What a nanobody needs to hold the helical face of NinB

The surface this binder covers is a mostly helical face of the recombination protein NinB, or perhaps of one domain of it. A tryptophan sits near its middle, with greasy side chains on one flank and several acidic residues around it. The binder is a nanobody, a single antibody domain that reaches its target mainly through three loops: CDR1, CDR2 and CDR3. Nothing here has been measured: the structures and the effects of every change are computed, and whether any of these designs really binds is unknown.

Target sequence: MTKQTYLLRSEAIRNNAIDTILSLPLDDKSPHEIHVKEPKRTKAQNDRLWPMLQDVSRQVLWHGQRLAPEDWKDIFTALWLKTKKLEQRIVPGIDGGVVLLGVRTSKMRKASMTELIEIMFWFGAERNVRWSDDSRREYEWAQRTGKAA
Starting nanobody sequence: QVQLQESGGGLVQAGGSLRLSCAASGRTDSINAVGWFRKAPGKEREFVAAISLKLGLTYYADSVKGRFAFSRDNAKNTVYLQMNSLKPEDTAVYYCVAASKMAENPRLAEEWDYWGQGTQVTVSS

Structure prediction before any mutation:
Amino acid sequence: MTKQTYLLRSEAIRNNAIDTILSLPLDDKSPHEIHVKEPKRTKAQNDRLWPMLQDVSRQVLWHGQRLAPEDWKDIFTALWLKTKKLEQRIVPGIDGGVVLLGVRTSKMRKASMTELIEIMFWFGAERNVRWSDDSRREYEWAQRTGKAA
Amino acid sequence: QVQLQESGGGLVQAGGSLRLSCAASGRTDSINAVGWFRKAPGKEREFVAAISLKLGLTYYADSVKGRFAFSRDNAKNTVYLQMNSLKPEDTAVYYCVAASKMAENPRLAEEWDYWGQGTQVTVSS
């Protein structure tokens, strides 16, 4: 089950959080937990792509499932590798089989970051994704610096 | 300044094909995407298709998916739109468009910085 986090920066976000709480079942044996705290950033949350991945995660059901931002990162980086005609990394699993390794976006060059942002824009347009203020701040910054001639 | 020159429009029977061309000149090194919009009499301007020049990603309006396809000739700075299985509903003036910025939503006309003069496509029944 996905973990949901709301950063209460606007009334719209506050209202979404309230709606989520109201939809949760009450169960004395197995209750839901609600955590309210000041945010502490993780390494993943310091990634410039994170706000866009969150926007997609919140708004798009993928084949009937809501995927975490980390899952969406894997999906978008897989498409990015394909556009570069690069193979995804595949390694053997401990118990046999294979494991598909994702791309570390926190270490990407700015030009590759700009390409990933473009992929997300086009995907989001197709799926009517509304980009948050946090997302706009990051990709507008990238557009200014990524287009420096 | 970027200038866009369309060609390849004309009259064709339903079920036929046309290939539109869009040649770019001027400061073309700053162009990130090329696309097509069309305007039919009595209708609002509508998005047709777009291609990201750097990534090769394509995006087609639902009404043209499977019938229209991009190709390009980088040596000539030219993008082509192959239009197959044409229908009378495809009759319109087709405008080539280009953008220097990363387009948030290629369906929106305001995302496109440069517009060609248009080329008429007429599909007879």

Residues are numbered straight along each chain, not by an antibody scheme. In the starting model, the binder's Ala50, Ser52, Leu57, Tyr59 and Pro106 all pack against the target's Trp122. Leu57 also reaches Leu79, Thr83 and Ile119. Lys54 pairs with the target's Glu115, and Lys65, in the framework, pairs with Glu126. In CDR3, Met102 rests on Glu118, while Glu104 packs on Phe121 but lies close to another acid, Glu140.

What happens when two CDR3 residues change together, Lys101→Asp/Asn105→Leu? The mutant is computed to be strongly unfavorable, so the starting design remains the best design so far. Beforehand, Lys101 has no steady partner on the target and Asn105 only grazes Ala125. Afterwards the model finds no placement of the binder that can be trusted, so there are no new contacts to read. The old contacts don't explain so large a loss, and the pair doesn't show which change matters more.

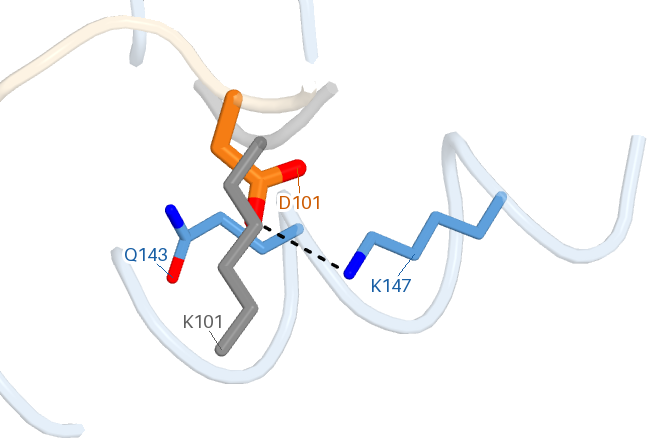
Lys101→Asp, with the old side chain gray, the new one orange, and the target's Gln143 and Lys147 blue. In every panel, a dashed line is a polar contact in that particular model; only those that persist from model to model count as bonds in the text.

How does CDR2 take two arginines side by side, Ile51→Arg/Ser52→Arg? This is computed to be unfavorable, and the mutant is set aside. Ser52 packs on the target's Trp122 and Ile51 touches it lightly, but with both arginines in place the predicted pose is too uncertain to interpret. Two long, charged side chains are probably a poor match for a spot filled by small or greasy ones, though the changes aren't tested separately.

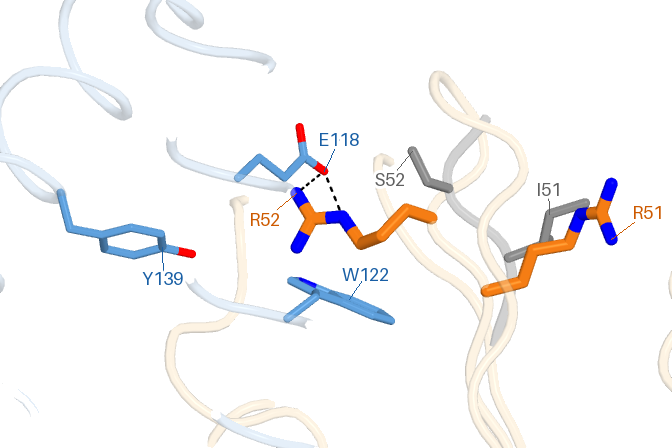
Ser52→Arg and Ile51→Arg, with the target's Glu118, Trp122 and Tyr139.

Does it matter which positive side chain sits at position 54 in CDR2, as in Lys54→Arg? On its own, the change is computed to be neutral, and the best design so far stays as it was. Lys54 packs on Glu115 and forms a salt bridge with it. Arg54 still packs on Glu115, but its salt bridge goes to Glu118, and its side chain adds packing and a hydrogen bond to the backbone of Gly146. Both residues carry a positive charge into an acidic patch, which may be why the swap costs nothing.

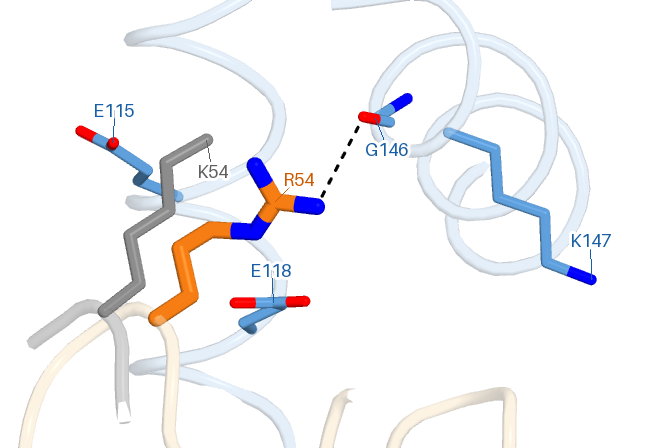
Lys54→Arg, with the target's Glu115, Glu118, Gly146 and Lys147.

What if the greasy side chain at position 57 becomes aromatic, Leu57→Phe? The mutant is computed to be unfavorable and isn't carried forward. Leu57, in CDR2, nestles among the target's Leu79, Thr83, Ile119 and Trp122. With Phe57 the model no longer settles on a dependable pose. Since phenylalanine is hydrophobic too, its larger size is a likelier culprit than its polarity.

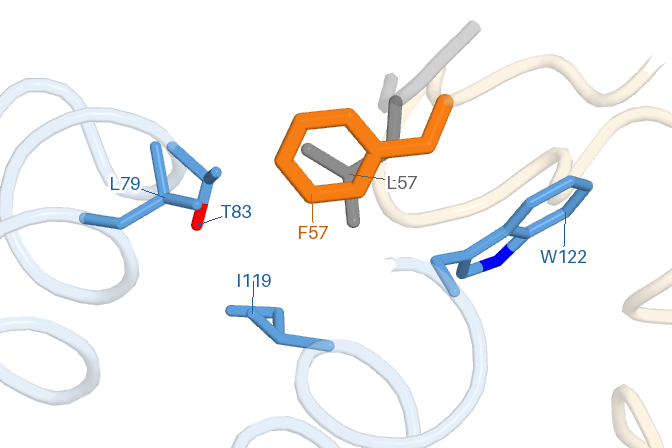
Leu57→Phe, with the target's Leu79, Thr83, Ile119 and Trp122.

What do four changes across CDR2 and CDR3 add up to, Tyr59→Gln/Ser100→Gly/Ala103→Ser/Asn105→Arg? Together they are computed to be neutral, so the best design so far doesn't change. Gln59 keeps Tyr59's packing on Trp122 and Glu126, and its side chain gains a hydrogen bond to Trp122's backbone. Position 100 has no steady contact either way. Position 103 trades a light touch on Phe121 for one on Tyr139, while Arg105 loses Asn105's brush with Ala125. Small gains and losses may cancel here, but the group can't show that for any one change.

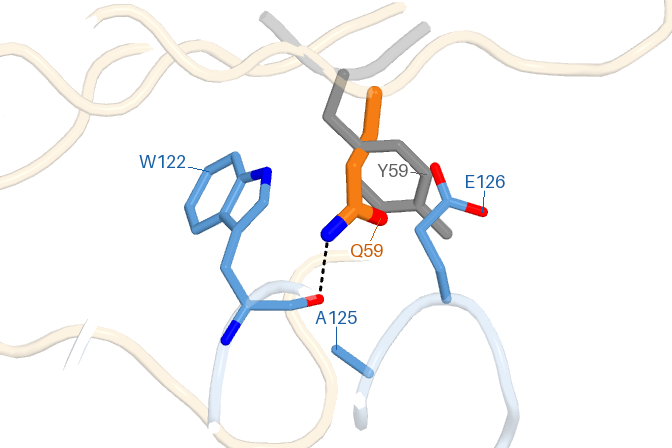
Tyr59→Gln, with the target's Trp122, Ala125 and Glu126.

Is there anything in a slightly longer side chain in CDR1, Asn32→Gln? The change is computed to be neutral, and the mutant is not kept. Neither Asn32 nor Gln32 holds a steady contact with the target. Two unchanged residues do move closer: Ala33 now packs on Trp122, and the backbone of Ala103 hydrogen-bonds to it. These extra contacts bring no predicted gain, and nothing in the model says why.

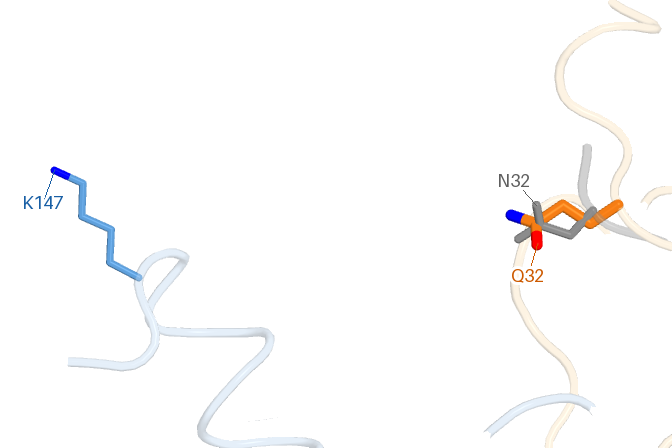
Asn32→Gln, with the target's Lys147.

How does a branched side chain do in the middle of CDR3, Met102→Ile? This one is computed to be favorable, and it becomes the best design so far. Met102 packs only on Glu118. Ile102 packs on Thr114, Glu118 and Ala142, and its backbone hydrogen-bonds to Tyr139 and Gln143. Ala33 and the backbone of Ala103 also pick up Trp122, although Lys54 lets go of Glu115. As the only change, isoleucine can take the credit; its more compact shape may suit this spot better.

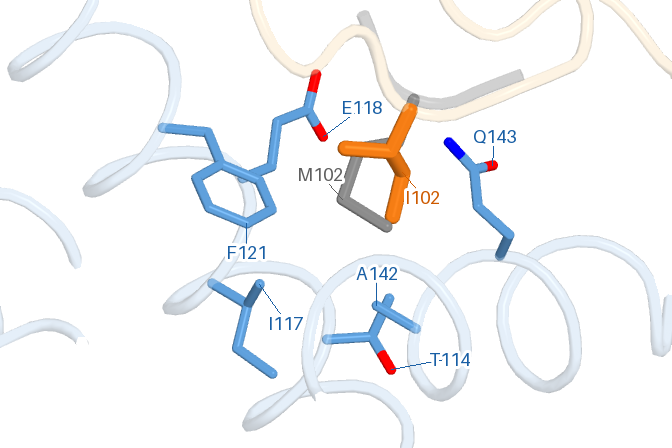
Met102→Ile, with the target's Thr114, Ile117, Glu118, Phe121, Ala142 and Gln143.

What does a negative charge do near the end of CDR3, Asn105→Glu? The change is computed to be strongly unfavorable, and the best design so far stands. In that design Asn105 packs on the target's Ala125; with Glu105 the model offers no reliable pose. The added charge may be the problem, since the target already has an acid, Glu140, near this loop.

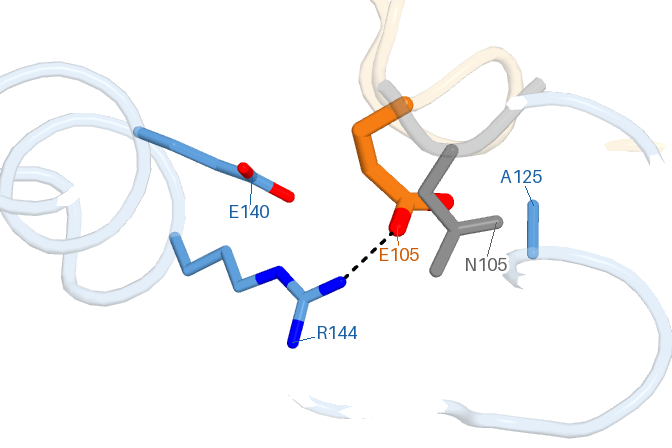
Asn105→Glu, with the target's Ala125, Glu140 and Arg144.

What follows from a change in CDR1 paired with one in CDR3, Asn32→Lys/Pro106→Ser? The pair is computed to be unfavorable and goes no further. Asn32 now hydrogen-bonds to Glu118, whereas Lys32 merely skims it. Pro106 packs on Trp122, but Ser106 only grazes Trp122 and Ala125. Lys54 regains its salt bridge with Glu115, and Glu104 finds one with the target's Arg48. Against that, Ala33 loses Trp122, while Ser52 and Leu55 lose contacts with Glu118. Serine's smaller, more polar side chain probably gives Trp122 less to rest against, though the lysine may share the blame.

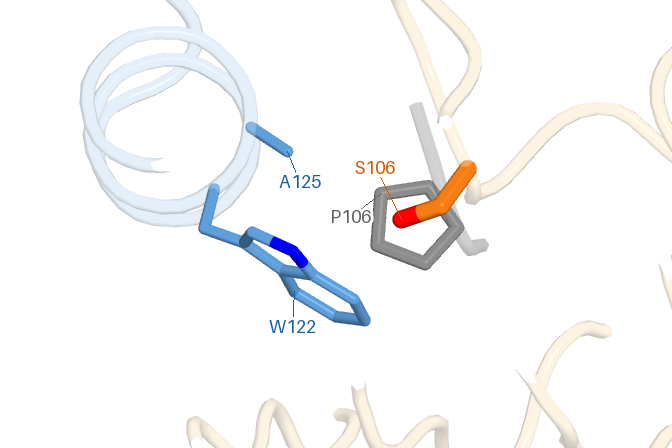
Pro106→Ser, with the target's Trp122 and Ala125.

What if position 54 changes along with three CDR3 residues, Lys54→Arg/Ala103→Val/Glu104→Tyr/Arg107→Lys? The mutant is computed to be favorable, and all four changes are carried forward. Lys54 had lost its steady contacts; Arg54 packs on Thr114 and Glu115, hydrogen-bonds to Thr114 and forms a salt bridge with Glu118. Val103 keeps the backbone hydrogen bond to Trp122. Glu104 gives up a salt bridge with Arg136 and packing on Trp131, while Tyr104 packs on Phe121 and Tyr139. Lys107 keeps Arg107's hydrogen bonds to Asn128 and the backbone of Ala125. Arginine's charge among acids is a plausible contributor, but no single change can claim the gain.

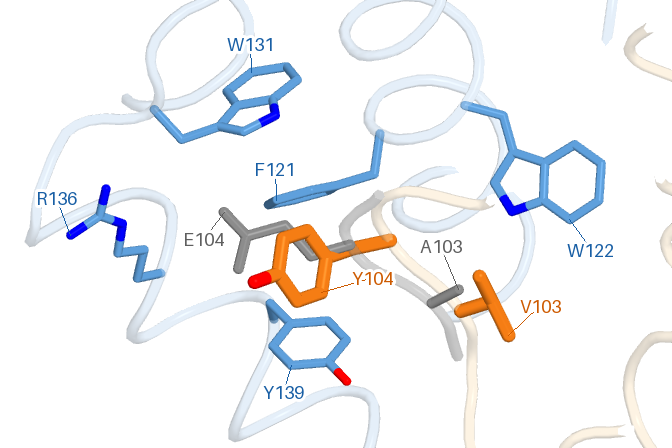
Glu104→Tyr and Ala103→Val, with the target's Phe121, Trp122, Trp131, Arg136 and Tyr139.

Can the binder take a smaller side chain in CDR2 and a much larger one in CDR3, Leu57→Ser/Val103→Trp? The combination is computed to be strongly unfavorable, leaving the best design so far in place. Leu57 packs on Ile119 and Trp122, and Val103's backbone bonds to Trp122, but the mutant has no pose worth reading. Serine would offer the greasy patch little, which may be part of the loss; the tryptophan's share is unknown.

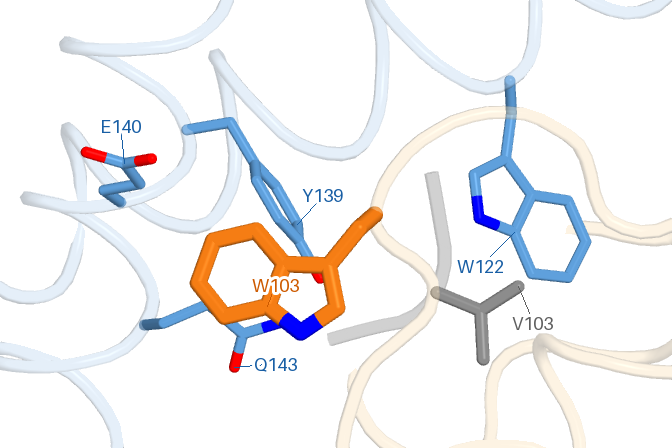
Val103→Trp, laid onto the earlier design's pose, with the target's Trp122, Tyr139, Glu140 and Gln143.

Is there room for a bigger greasy residue at the start of CDR2, Ala50→Ile? This single change is computed to be strongly unfavorable, and alanine stays. Ala50 packs on Trp122, yet Ile50 has no steady contact at all. Arg54 also loses its packing on Thr114, the backbone of Val103 its bond to Trp122, and Asn105 its hold on Ala125, with only a Pro106 contact to Ala125 gained. The extra bulk seems to be too much for this position.

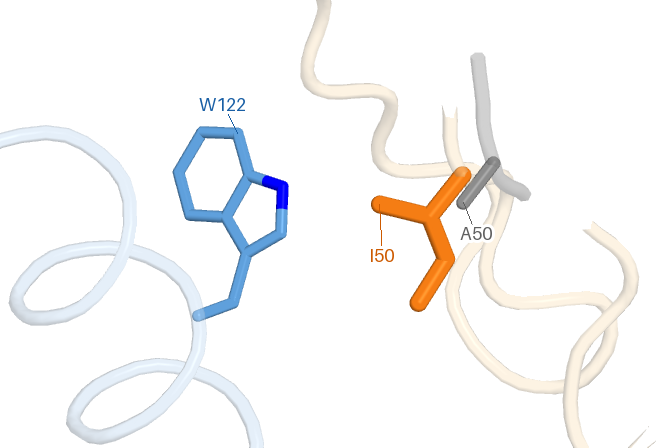
Ala50→Ile, with the target's Trp122.

How do three CDR2 changes and one in CDR3 fare together, Ala50→Tyr/Ile51→Leu/Arg54→Phe/Tyr104→His? They are computed to be strongly unfavorable, and none is kept. At stake are Ala50's packing on Trp122, Arg54's contacts with Thr114, Glu115 and Glu118, and Tyr104's packing on Phe121 and Tyr139; Ile51 adds only a light touch. The model can't place this mutant with confidence. Losing arginine's charge beside two acids is one likely cost among several.

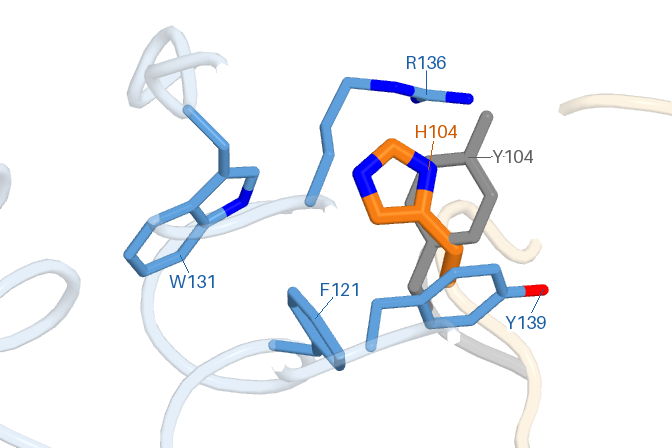
Tyr104→His, with the target's Phe121, Trp131, Arg136 and Tyr139.

Does CDR3 need the charge at position 101, or will Lys101→Asn do? The change is computed to be neutral, so the best design so far keeps its lysine. Lys101 lightly touches Tyr139 and Gln143, while Asn101 packs on Gln143. Elsewhere, Tyr59's side chain gains a hydrogen bond to the backbone of Ala125 and Arg54 loses its packing on Thr114. The charge appears dispensable here.

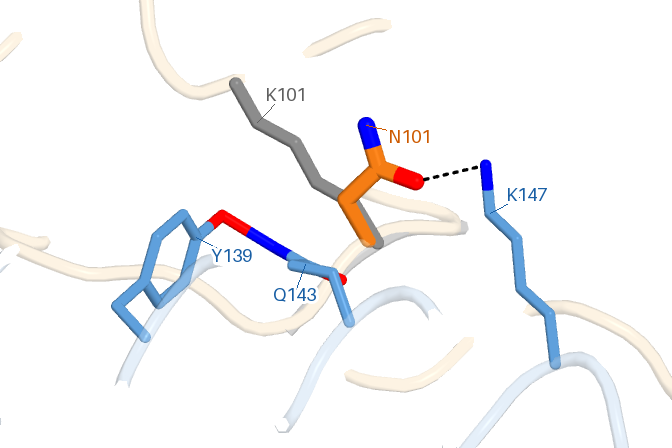
Lys101→Asn, with the target's Tyr139, Gln143 and Lys147.

What becomes of CDR2 when four of its residues change, Ala50→Arg/Ile51→Tyr/Arg54→Asn/Tyr59→Phe? The mutant is computed to be strongly unfavorable and is dropped. Arg50 makes a salt bridge with Glu118, but Ala50's packing on Trp122 is gone. Tyr51 has no steady contact, Asn54 keeps just a hydrogen bond to Glu118, and Phe59 holds Trp122 but not Ala125 or Glu126. Ser52 and Leu57 come away from Trp122 as well. One new salt bridge apparently doesn't make up for so much lost packing.

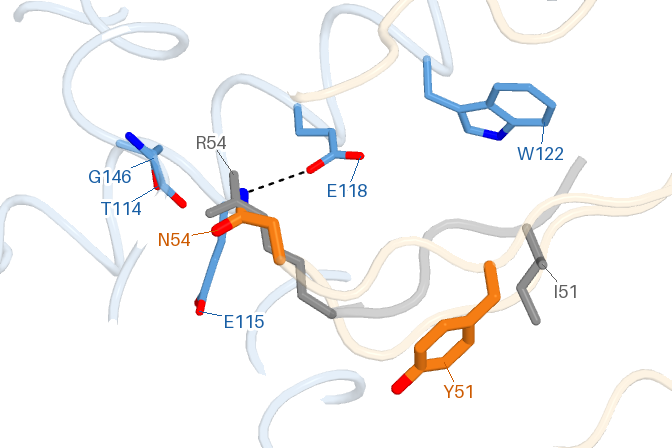
Arg54→Asn and Ile51→Tyr, with the target's Thr114, Glu115, Glu118, Trp122 and Gly146.

What does an aromatic residue bring to CDR1, in Ile31→Leu/Asn32→Tyr? The pair is computed to be favorable, and it becomes the best design so far. Position 31 has no steady contact before or after. Asn32 has none in this design either, but Tyr32's side chain hydrogen-bonds to the backbone of Gly146, and Ala33 packs on Trp122 again. Tyrosine's longer reach may explain the gain, though neither change is tested alone.

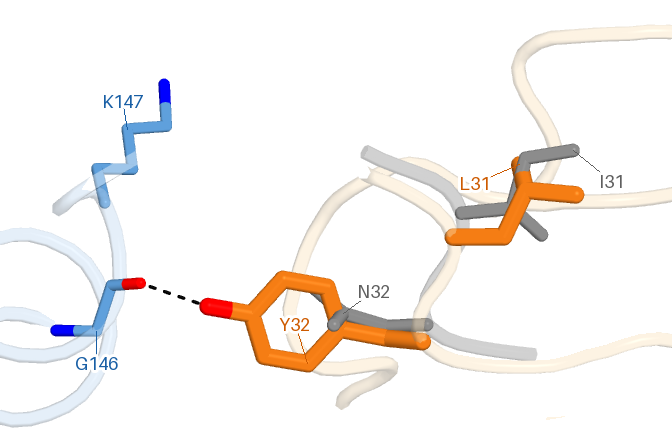
Asn32→Tyr and Ile31→Leu, with the target's Gly146 and Lys147.

How much of the interface survives changes in all three loops, Tyr32→Arg/Leu57→Met/Tyr59→His/Val103→Asn? The mutant is computed to be strongly unfavorable and is not adopted. Arg32 only skims Gly146 and Lys147. Met57 gains Trp122 but loses Thr83. His59 hydrogen-bonds to Glu126 but drops both of Tyr59's contacts with Ala125, and Asn103 loses Val103's packing and backbone hydrogen bond to Trp122. Pro106 adds Ala125. Swapping greasy valine for polar asparagine beside a tryptophan probably hurts, but the four changes can't be separated.

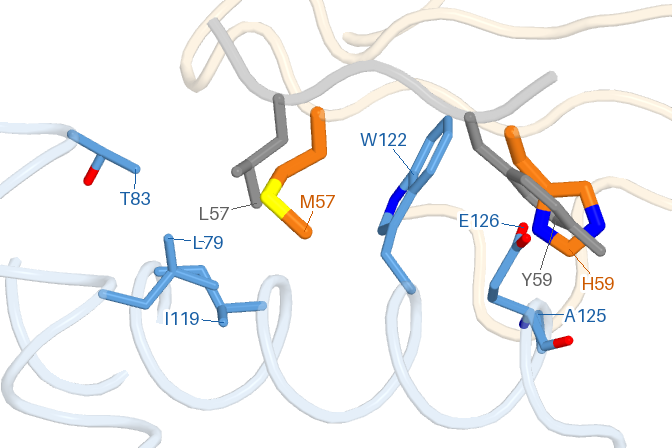
Tyr59→His and Leu57→Met, with the target's Leu79, Thr83, Ile119, Trp122, Ala125 and Glu126.

With no more mutants to weigh, the best design overall is the one carrying Ile31→Leu, Asn32→Tyr, Lys54→Arg, Met102→Ile, Ala103→Val, Glu104→Tyr and Arg107→Lys. It is computed to be strongly favorable relative to the start, with moderate confidence in its interface.

Final nanobody sequence: QVQLQESGGGLVQAGGSLRLSCAASGRTDSLYAVGWFRKAPGKEREFVAAISLRLGLTYYADSVKGRFAFSRDNAKNTVYLQMNSLKPEDTAVYYCVAASKIVYNPKLAEEWDYWGQGTQVTVSS

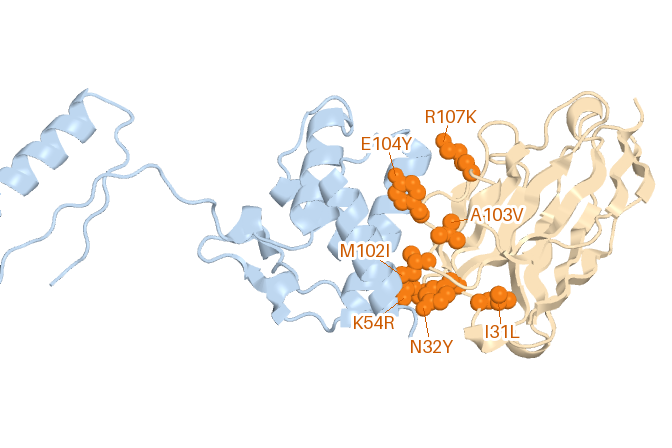
The whole final complex, with the target pale blue, the binder pale orange, and the side chains that differ from the start as orange spheres.

So what does this target want from a binder? The predictions favor building around Trp122. Position 50 should stay small: isoleucine alone is strongly unfavorable there, and the mutants with tyrosine or arginine fare no better. Position 57 favors leucine, which fits against Leu79, Thr83 and Ile119; phenylalanine alone is unfavorable, while serine and methionine appear only in losing groups. Pro106 and Val103 also pack on Trp122, and polar replacements there come only in unfavorable mutants, apart from a neutral group that put serine at 103 in place of the original alanine.

The acids Glu115 and Glu118 call for a positive side chain at position 54. Lysine and arginine are equivalent in the starting design, and arginine makes the richer contacts later. Position 102 has the clearest lesson, because isoleucine beats methionine as a single change. Tyrosine looks suitable at 104, near Phe121 and Tyr139, and at 32, near Gly146, though both arrive with other changes. Tyr59 is worth keeping for Trp122, Ala125 and Glu126, although glutamine is tolerated in a neutral group.

The main things to avoid are bulk at position 50, a negative charge at position 105, and trading the packing around Trp122 for a lone new polar contact. Position 101 is more forgiving, at least towards asparagine.